# Fitting a minibinder to the helical face of NusB

The binder covered a largely helical face of NusB, a bacterial transcription antitermination protein, here from the Bacteroidota/Chlorobiota group. Nonpolar and aromatic side chains formed the middle of this surface, with charged residues around its edges. All structures and binding outcomes described here were computed, and none was measured.

Target sequence: MALTRRYLREKALQVLYAFELTKDPIEQVKQLQYEDLEKKDDRKFCDDLINYTIQNNDKYESIITETVENWDMERIALIDSLIIKLCLTEFFHFEDIPPKVSINESIDIAKDFSTRNSGKFVNGVLDAILDKLQKENLIKKRGKGLINSRKHSLS

Starting binder, 92 residues: MREEFREERRELREAYRRIKRKQRRGEPNLSDIERAKDLLKRFAPSVSDGDGPDSHSVPSARKYFLRFIRVFFDLLKEFRREEEEEEEEEER

Backbone model:
Amino acid sequence: MALTRRYLREKALQVLYAFELTKDPIEQVKQLQYEDLEKKDDRKFCDDLINYTIQNNDKYESIITETVENWDMERIALIDSLIIKLCLTEFFHFEDIPPKVSINESIDIAKDFSTRNSGKFVNGVLDAILDKLQKENLIKKRGKGLINSRKHSLS
Amino acid sequence: MREEFREERRELREAYRRIKRKQRRGEPNLSDIERAKDLLKRFAPSVSDGDGPDSHSVPSARKYFLRFIRVFFDLLKEFRREEEEEEEEEER
């Protein structure tokens, strides 16, 4: 009955892709894509992913362009940029998800839905962004979200 | 008028049916995938022009477009798998 978080991340990607192409009101785009999301928690997970990503788009594009020097957002494949932005939403707004889990999910999604080399590209960009955000203390993680902390990696 | 969207809707419907048939047969779809990307970019503004307030249902073109996005993502995943299998065979 419960859908995996991988499936929910993929759903959020599909909704954002449709939103980018149509600019329809986001709730209309969700309505058709959410037909198989019966549980409140599944809809909330997708909603939070989608809504925070739309809300923070300009901030995320600035972070991305700062990290991939000499690249415009337009040189990045649309699907890759959306995957990266979704991962940034997890960094900033999903405090109970470890950043390395978010990155691994993003790499796998890029391998499934983008180009042959997108997994390596997404990995490199997200690793660099995470390193900078952690050095600047710009993300906050709690509970399970702390598992991959470098400072607490004693095992 | 509505007439200028009829041809785009027909093209989207036909592309959807062709991709659906190939998906059922498991055939590679590279040129169909690129065509689908082009159709998605071309149709997006037309679909967003919806008819008016209080439609009892999502307009037919928008419904097909949004379902086409699902099919498109399924085809991307299948194409990646086939591409990886071909590369493994070439390395032998």
């Amino acid at each position: 009955m419960a859908l995996t978080r991988r499936y929910l991340r993929e759903k959020a990607l599909q909704v954002l892709y449709a939103f980018e192409l149509t600019k329809d009101p986001i709730e209309q785009v969700k309505q058709l894509q959410y037909e198989d999301l019966e549980k409140k928690d599944d809809r909330k997970f997708c909603d939070d992913l989608i809504n925070y990503t739309i809300q923070n788009n300009d901030k995320y594009e600035s972070i991305i362009t700062e990290t991939v020097e000499n690249w415009d957002m337009e040189r990045i494949a649309l699907i890759d940029s959306l995957i990266i932005k979704l991962c940034l939403t997890e960094f900033f707004h999903f405090e109970d998800i470890p950043p390395k889990v978010s990155i691994n999910e993003s790499i796998d999604i890029a391998k499934d839905f983008s180009t042959r080399n997108s997994g390596k590209f997404v990995n490199g960009v997200l690793d660099a962004i995470l390193d900078k955000l952690q050095k600047e203390n710009l993300i906050k993680k709690r509970g399970k979200g702390l598992i991959n902390s470098r400072k607490h990696s004693l095992s | 008028m509505r007439e200028e969207f009829r041809e785009e809707r027909r093209e989207l419907r036909e592309a959807y049916r062709r991709i659906k048939r190939k998906q059922r047969r498991g055939e590679p779809n590279l040129s169909d995938i690129e065509r689908a990307k082009d159709l998605l970019k071309r149709f997006a503004p037309s679909v967003s022009d919806g008819d008016g307030p209080d439609s009892h249902s999502v307009p037919s073109a928008r419904k097909y477009f949004l379902r086409f996005i699902r099919v498109f993502f399924d085809l991307l995943k299948e194409f990646r798998r086939e591409e990886e299998e071909e590369e493994e065979e070439e390395e032998r």

The binder's third helix supplied most of the interface, while its second helix rested against target Leu21. At each step, a script mutated the parent sequence, meaning the best design so far, and the variant was compared with that parent. Mutations always refer to the binder.

## The third helix and the edges of the site

Step 1 combined R62E, R80A and E87A. Binder Arg62 and Glu87 had formed salt bridges with target Asp24 and Arg116, respectively. Binder Arg80 had lain against target Asp112 and hydrogen-bonded to the backbone of Ser114. Owing to these mutations, the complex was predicted to weaken, and the parent stayed. The variant had no reliable placement on the target. Putting an acid beside Asp24 while removing two long polar side chains probably cost electrostatic support at both ends of the site.

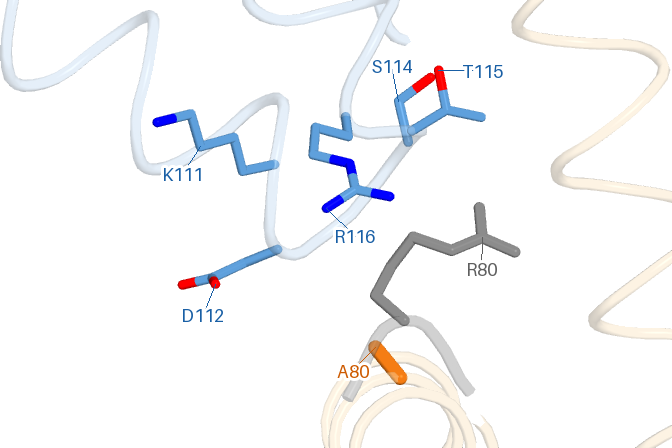
R80A is shown near target Asp112, Ser114 and Arg116, with the old side chain gray, the new one orange and target residues blue. Each close-up shows one of several predicted models, with close polar atoms joined by dashes; only those that persist from model to model count as bonds in the text.

Step 2 paired I69N with E87D. Binder Ile69 had touched target Ala18, and Glu87 had paired with target Arg116. Once these mutations were introduced, the predicted interaction strengthened, and both were carried forward. Asn69 hydrogen-bonded to the backbone of target Gln14, while the shorter Asp87 kept the salt bridge. Binder Phe65 now reached Ala18 and Arg62 touched target Gln28, although Arg70 lost its bridge to target Glu35 in this model. Gaining a hydrogen bond while a neighbor covered Ala18 may have helped, but neither mutation was tested alone.

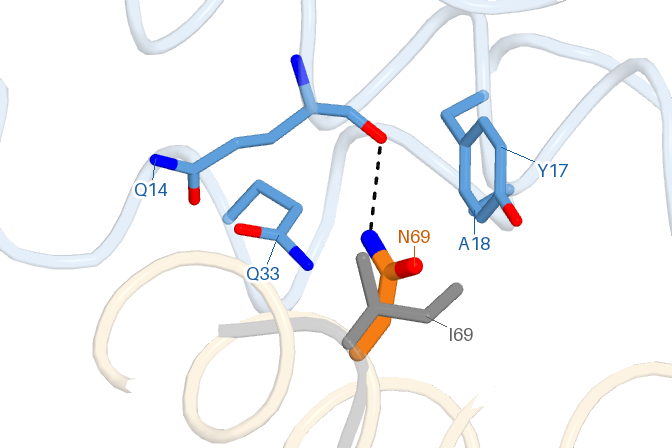
I69N is shown with target Gln14, Tyr17, Ala18 and Gln33.

Step 3 introduced V47L, P53D, L66A and E84R. Binder Val47 had grazed target Asp24, and Leu66 had packed against target Val29 and Leu32, with a backbone hydrogen bond to Gln33. Pro53 and Glu84 had no consistent target partners. The variant was predicted to bind more tightly than the parent sequence and replaced it.

Leu47 now met target Thr22, while Asp53 made no lasting contact. Ala66 gave up Val29 but kept Leu32 and the hydrogen bond. Arg84 lay against target Lys111, hydrogen-bonded to its backbone and formed a salt bridge with Asp112. Elsewhere, binder Arg62 lost target Gln28, and binder Ser48 lost a hydrogen bond to Thr22. Exchanging an acid for a base near Asp112 was a plausible source of the gain, though the four effects could not be separated.

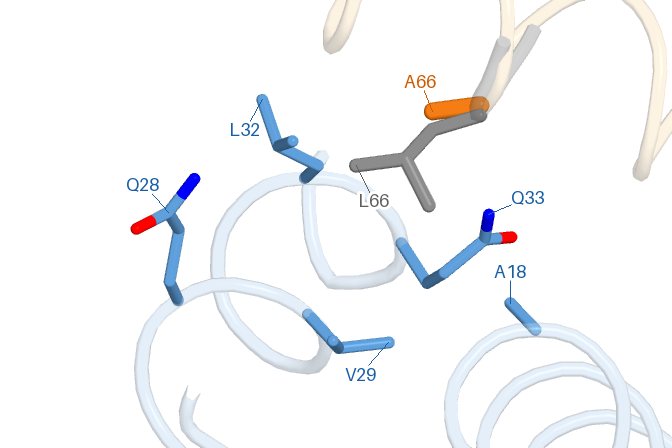
L66A is shown beside target Val29, Leu32 and Gln33.

## The middle of the third helix

Step 4 combined R62Q, R70E and F73M. Binder Arg62 had paired with target Asp24, and in this parent's model Arg70 again bridged to Glu35. Binder Phe73 had sat among target Leu13, Gln14, Tyr17, Ile79 and Phe113. With these mutations, the modelled complex weakened greatly, and the variant was dropped. No dependable binding arrangement emerged. Both salt-bridging arginines were gone, Glu70 may have repelled Glu35, and flexible methionine may have filled the nonpolar pocket less well than a flat ring.

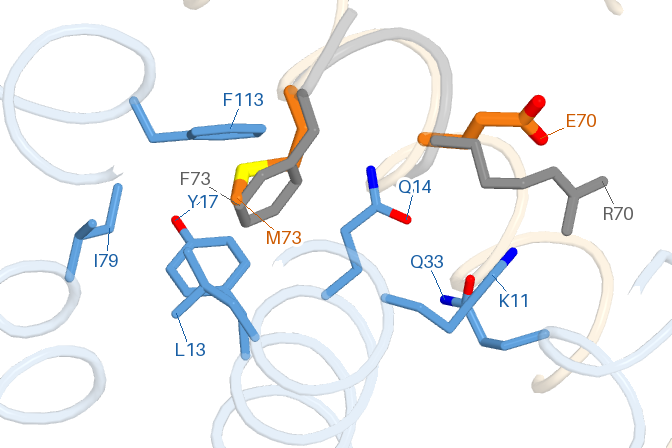
F73M and R70E are shown with target residues including Lys11, Gln14, Tyr17 and Phe113.

Step 5 brought in F65W and R70Y. Binder Phe65 had covered target Ala18, Leu21 and Thr22, and Arg70 had paired with target Glu35. Once both were introduced, the predicted interaction became much weaker, so the parent stood. The binder's position was uncertain. Tryptophan may have been too bulky for that stretch of target helix, and tyrosine offered no charge to complement Glu35.

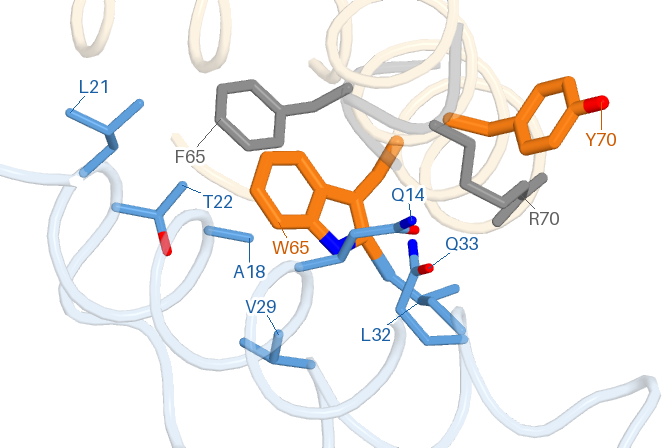
F65W and R70Y are shown near target Ala18, Leu21, Thr22 and Leu32.

Step 6 paired F73Y with R80T. Binder Phe73 had occupied the pocket by target Tyr17 and Phe113, while Arg80 had lain along target Asp112 and Thr115 and bonded to the Ser114 backbone. This variant was expected to bind far less tightly than the parent sequence and was set aside. Its contacts could not be assigned. Tyrosine kept the ring, but burying its hydroxyl would be costly without a partner, and threonine was probably too short to replace arginine's reach.

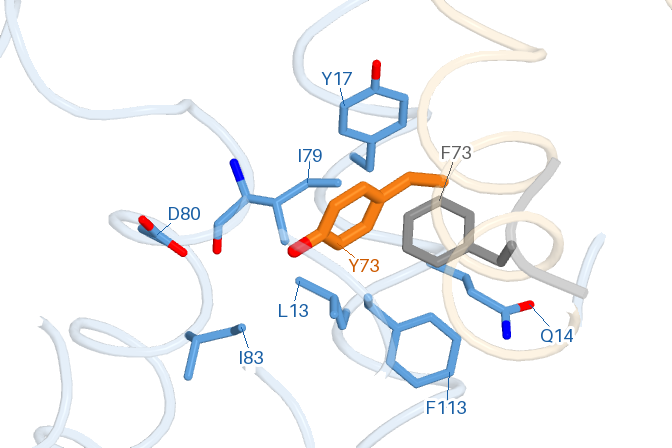
F73Y is shown near target Leu13, Tyr17, Ile79 and Phe113, with the variant laid onto the earlier design's pose.

Step 7 made A44L, R70Y, K77T and E83Y. Binder Ala44 had touched target Leu21 and Thr22. Arg70, Lys77 and Glu83 had formed salt bridges with target Glu35, Glu10 and Arg116, respectively. Lys77 had also contacted target Phe113 and Asp112, sharing a backbone hydrogen bond with the latter. Owing to these changes, the complex was predicted to weaken sharply, and none was kept. The model found no convincing fit. Losing charge pairs across the interface was a likely cause, and leucine may have crowded a space suited to alanine.

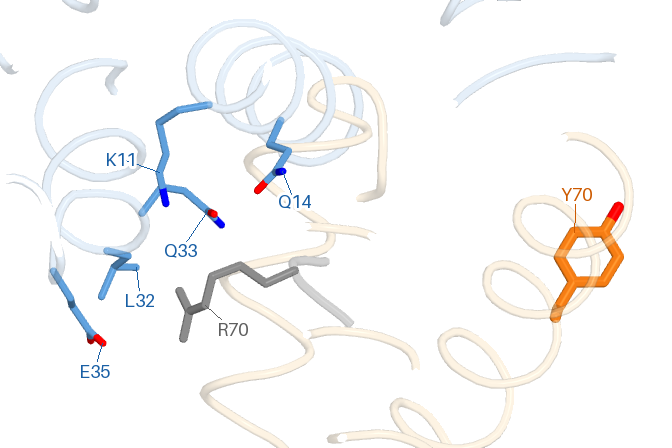
R70Y is shown near target Lys11, Leu32 and Glu35, with the variant superimposed on the earlier design's pose.

## The aromatic pocket and the neighboring loop

Step 8 combined A44Q, N69W, L76Q and R80N. Binder Ala44 had met target Leu21 and Thr22, Asn69 had bonded to the Gln14 backbone, and Leu76 had rested on Phe113. Binder Arg80 had run along target Asp112, Ser114 and Thr115. Once this set was introduced, the computed interaction weakened markedly, leaving the parent in place. With no trustworthy structure, the cause remained open. Added bulk at binder positions 44 and 69, or lost reach and charge at 80, could each have contributed.

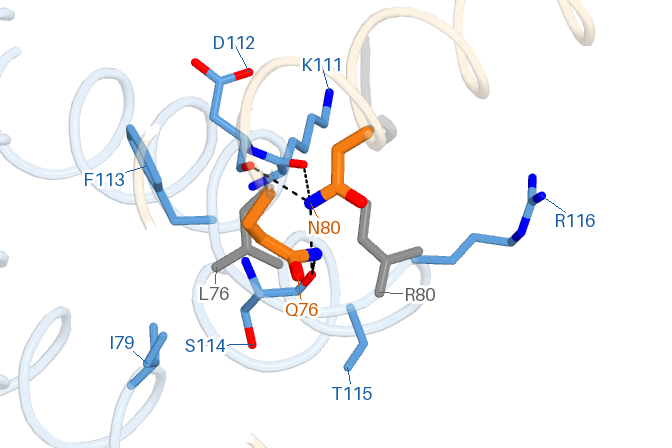
R80N and L76Q are shown beside target Asp112, Phe113, Ser114 and Thr115.

Step 9 paired F73L with R80M. Binder Phe73 had filled the pocket by target Tyr17 and Phe113, and Arg80 had hydrogen-bonded to the target's Ser114 backbone. The variant was predicted to bind much less tightly than the parent sequence and was discarded. It had no well-defined position. Leucine preserved nonpolar character and methionine much of arginine's length, which suggested that ring shape, arginine's charged tip, or both also mattered.

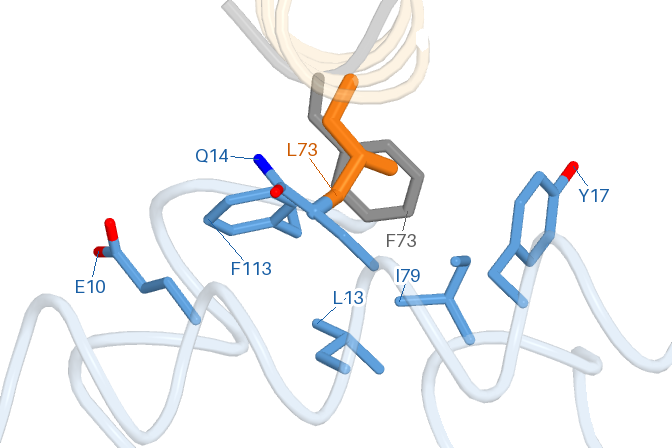
F73L is shown among target Leu13, Gln14, Tyr17, Ile79 and Phe113.

Step 10 introduced L40E, R62F, F73H and R80N. Binder Leu40 had brushed target Tyr17 and Leu21, Arg62 had paired with Asp24, Phe73 had occupied the aromatic pocket, and Arg80 had bonded to the Ser114 backbone. With these mutations, the modelled complex became far weaker, and the parent was retained. New contacts could not be resolved. The variant put polar groups against nonpolar surface and removed positive charges near acids, either of which might explain the loss.

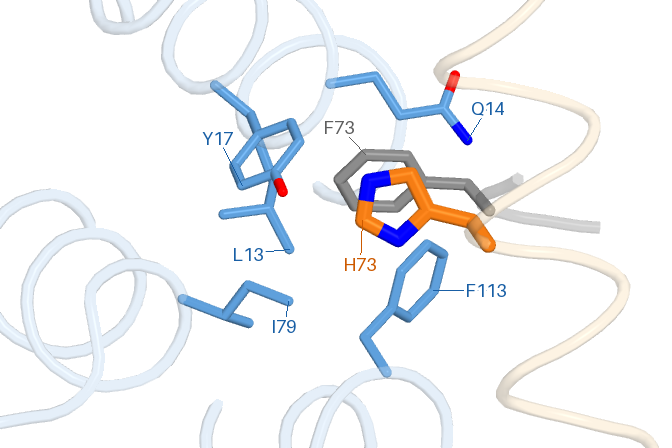
F73H is shown with target Leu13, Tyr17, Ile79 and Phe113.

Step 11 combined R62H and F73S. Binder Arg62 had bridged to target Asp24, and Phe73 had packed between the target's Tyr17 helix and Phe113. Once the pair was introduced, the predicted interaction weakened greatly, and neither was kept. The binder could not be placed with confidence. Serine would probably leave the pocket largely empty, and histidine, shorter than arginine and mostly neutral, would be a poor partner for Asp24.

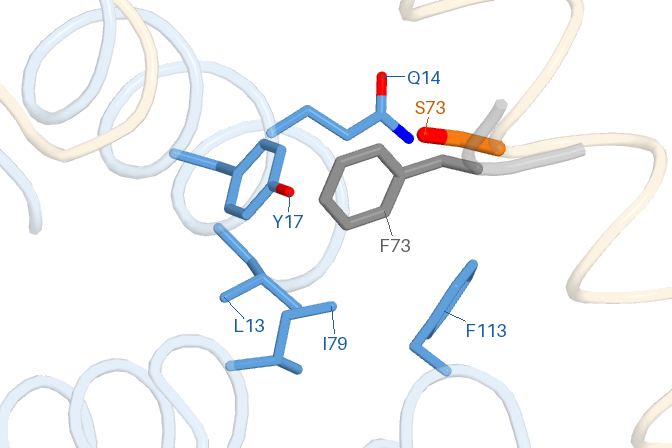
F73S is shown near target Leu13, Tyr17 and Phe113, with the variant overlaid on the earlier design's pose.

Step 12 made A66V, F73L, L76F and K77R. Binder Ala66 had contacted target Leu32 and Gln33, and both Phe73 and Leu76 had touched target Phe113. Binder Lys77 had bridged to target Glu10 and lain against Asp112 and Phe113. This variant was expected to bind far less tightly than the parent sequence, which remained. Its arrangement was unclear, even though each change was chemically mild. Every variant lacking Phe73 had now fared much worse, here with both Arg62 and Arg80 intact. That pointed to a need for the phenyl ring, although Phe73 was never mutated alone.

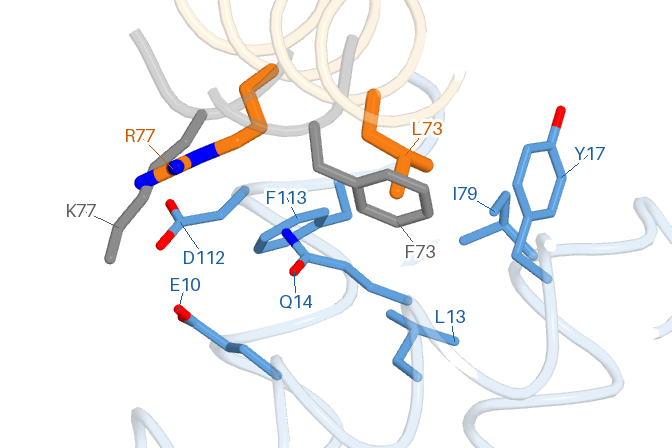
F73L and K77R are shown with target Glu10, Tyr17, Asp112 and Phe113.

## The supporting helices and the rim of the pocket

Step 13 paired Q23L, in the binder's first helix, with S48A in its second. Neither Gln23 nor Ser48 had held a consistent target contact in this parent. Owing to these mutations, the complex was predicted to strengthen, and both were carried forward. Neither new residue engaged the target, and binder Arg81 lost a salt bridge to target Asp112, so the contacts did not explain the gain. Leucine and alanine both favor helices and may have steadied the binder's fold.

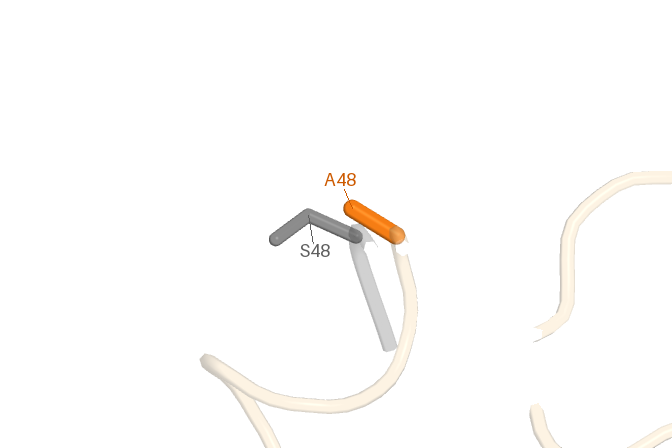
S48A is shown with no target residue close enough to be drawn.

Step 14 combined L76Q and E85A. Binder Leu76 had rested on target Phe113, while Glu85 had no regular partner. Once these were introduced, the predicted interaction persisted essentially unaltered, and the parent stayed. Gln76 still lay against Phe113 and added a hydrogen bond to its backbone. Ala85 made no lasting contact, and binder Arg81 regained its bridge to target Asp112. The polar gains may merely have offset the loss of leucine's nonpolar surface.

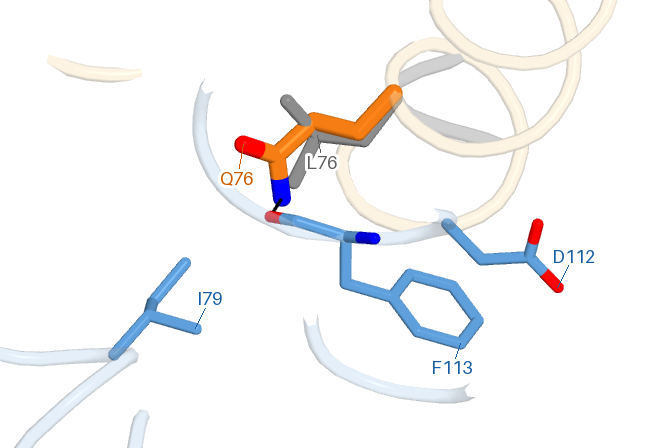
L76Q is shown with target Ile79, Asp112 and Phe113.

Step 15 combined A44G, P45A and L76Q. Binder Ala44 had packed against target Leu21 and Thr22, Pro45 had made no consistent contact, and Leu76 had touched target Phe113. The variant was predicted to bind more tightly than the parent sequence, and all three mutations were kept.

Gly44 only grazed Leu21 and Thr22, and Ala45 lightly met Leu21, but binder Leu40 and Lys41 now packed against that target leucine. Gln76 retained its contact with Phe113 and hydrogen-bonded to the backbones of both Phe113 and Ser114. Binder Phe72 lost contact with target Tyr17. Since L76Q had brought no net gain alongside E85A, the changes at 44 and 45 probably contributed, perhaps by letting the second helix settle differently around Leu21.

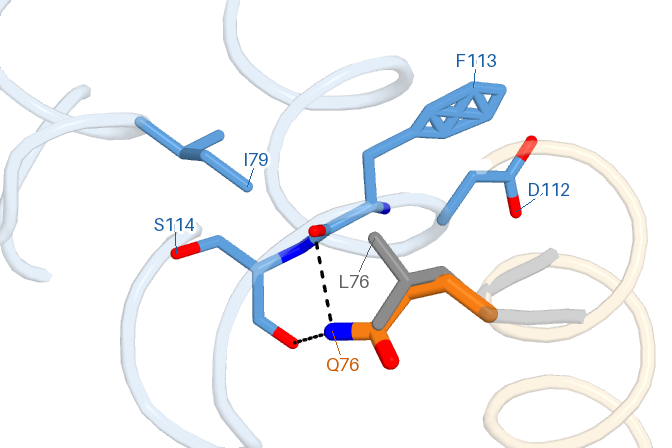
L76Q is shown with target Ile79, Asp112, Phe113 and Ser114.

## What the surface asks of a binder

The variant from step 15 was the best overall. Its modelled interface was confident, and its predicted binding was far better than that of the starting design.

Final binder: MREEFREERRELREAYRRIKRKLRRGEPNLSDIERAKDLLKRFGASLADGDGDDSHSVPSARKYFARFNRVFFDLQKEFRREEREEDEEEER

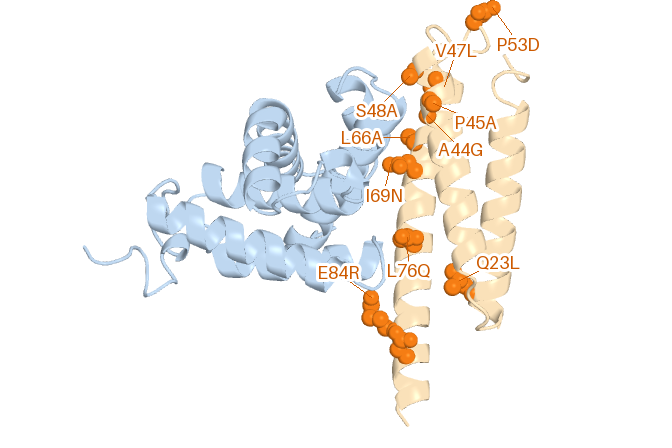
The final complex is shown with the target pale blue, the binder pale orange and side chains that differ from the start as orange spheres.

The predictions favored a nonpolar center, with binder Phe73 against target Leu13, Gln14, Tyr17 and Phe113, and binder Phe65 over target Ala18, Leu21 and Thr22. Small residues suited binder positions 44 and 66, while Leu40 and Lys41 covered target Leu21. Amide side chains fitted where target backbone was within reach, with binder Asn69 at Gln14 and binder Gln76 at Phe113 and Ser114.

Around that center, the predictions favored complementary charges. Binder Arg62, Arg70, Lys77 and Arg84 paired with target Asp24, Glu35, Glu10 and Asp112, respectively, and binder Glu83 and Asp87 met target Arg116. Binder Arg80 reached past target Asp112 to the Ser114 backbone.

Because mutations always came in groups, these preferences remained inferences. The predictions argued most consistently against replacing binder Phe73, even with a similar residue, and against giving up the arginines at 62, 70 and 80. More tentatively, they disfavored added bulk at binder positions 44, 65 and 69.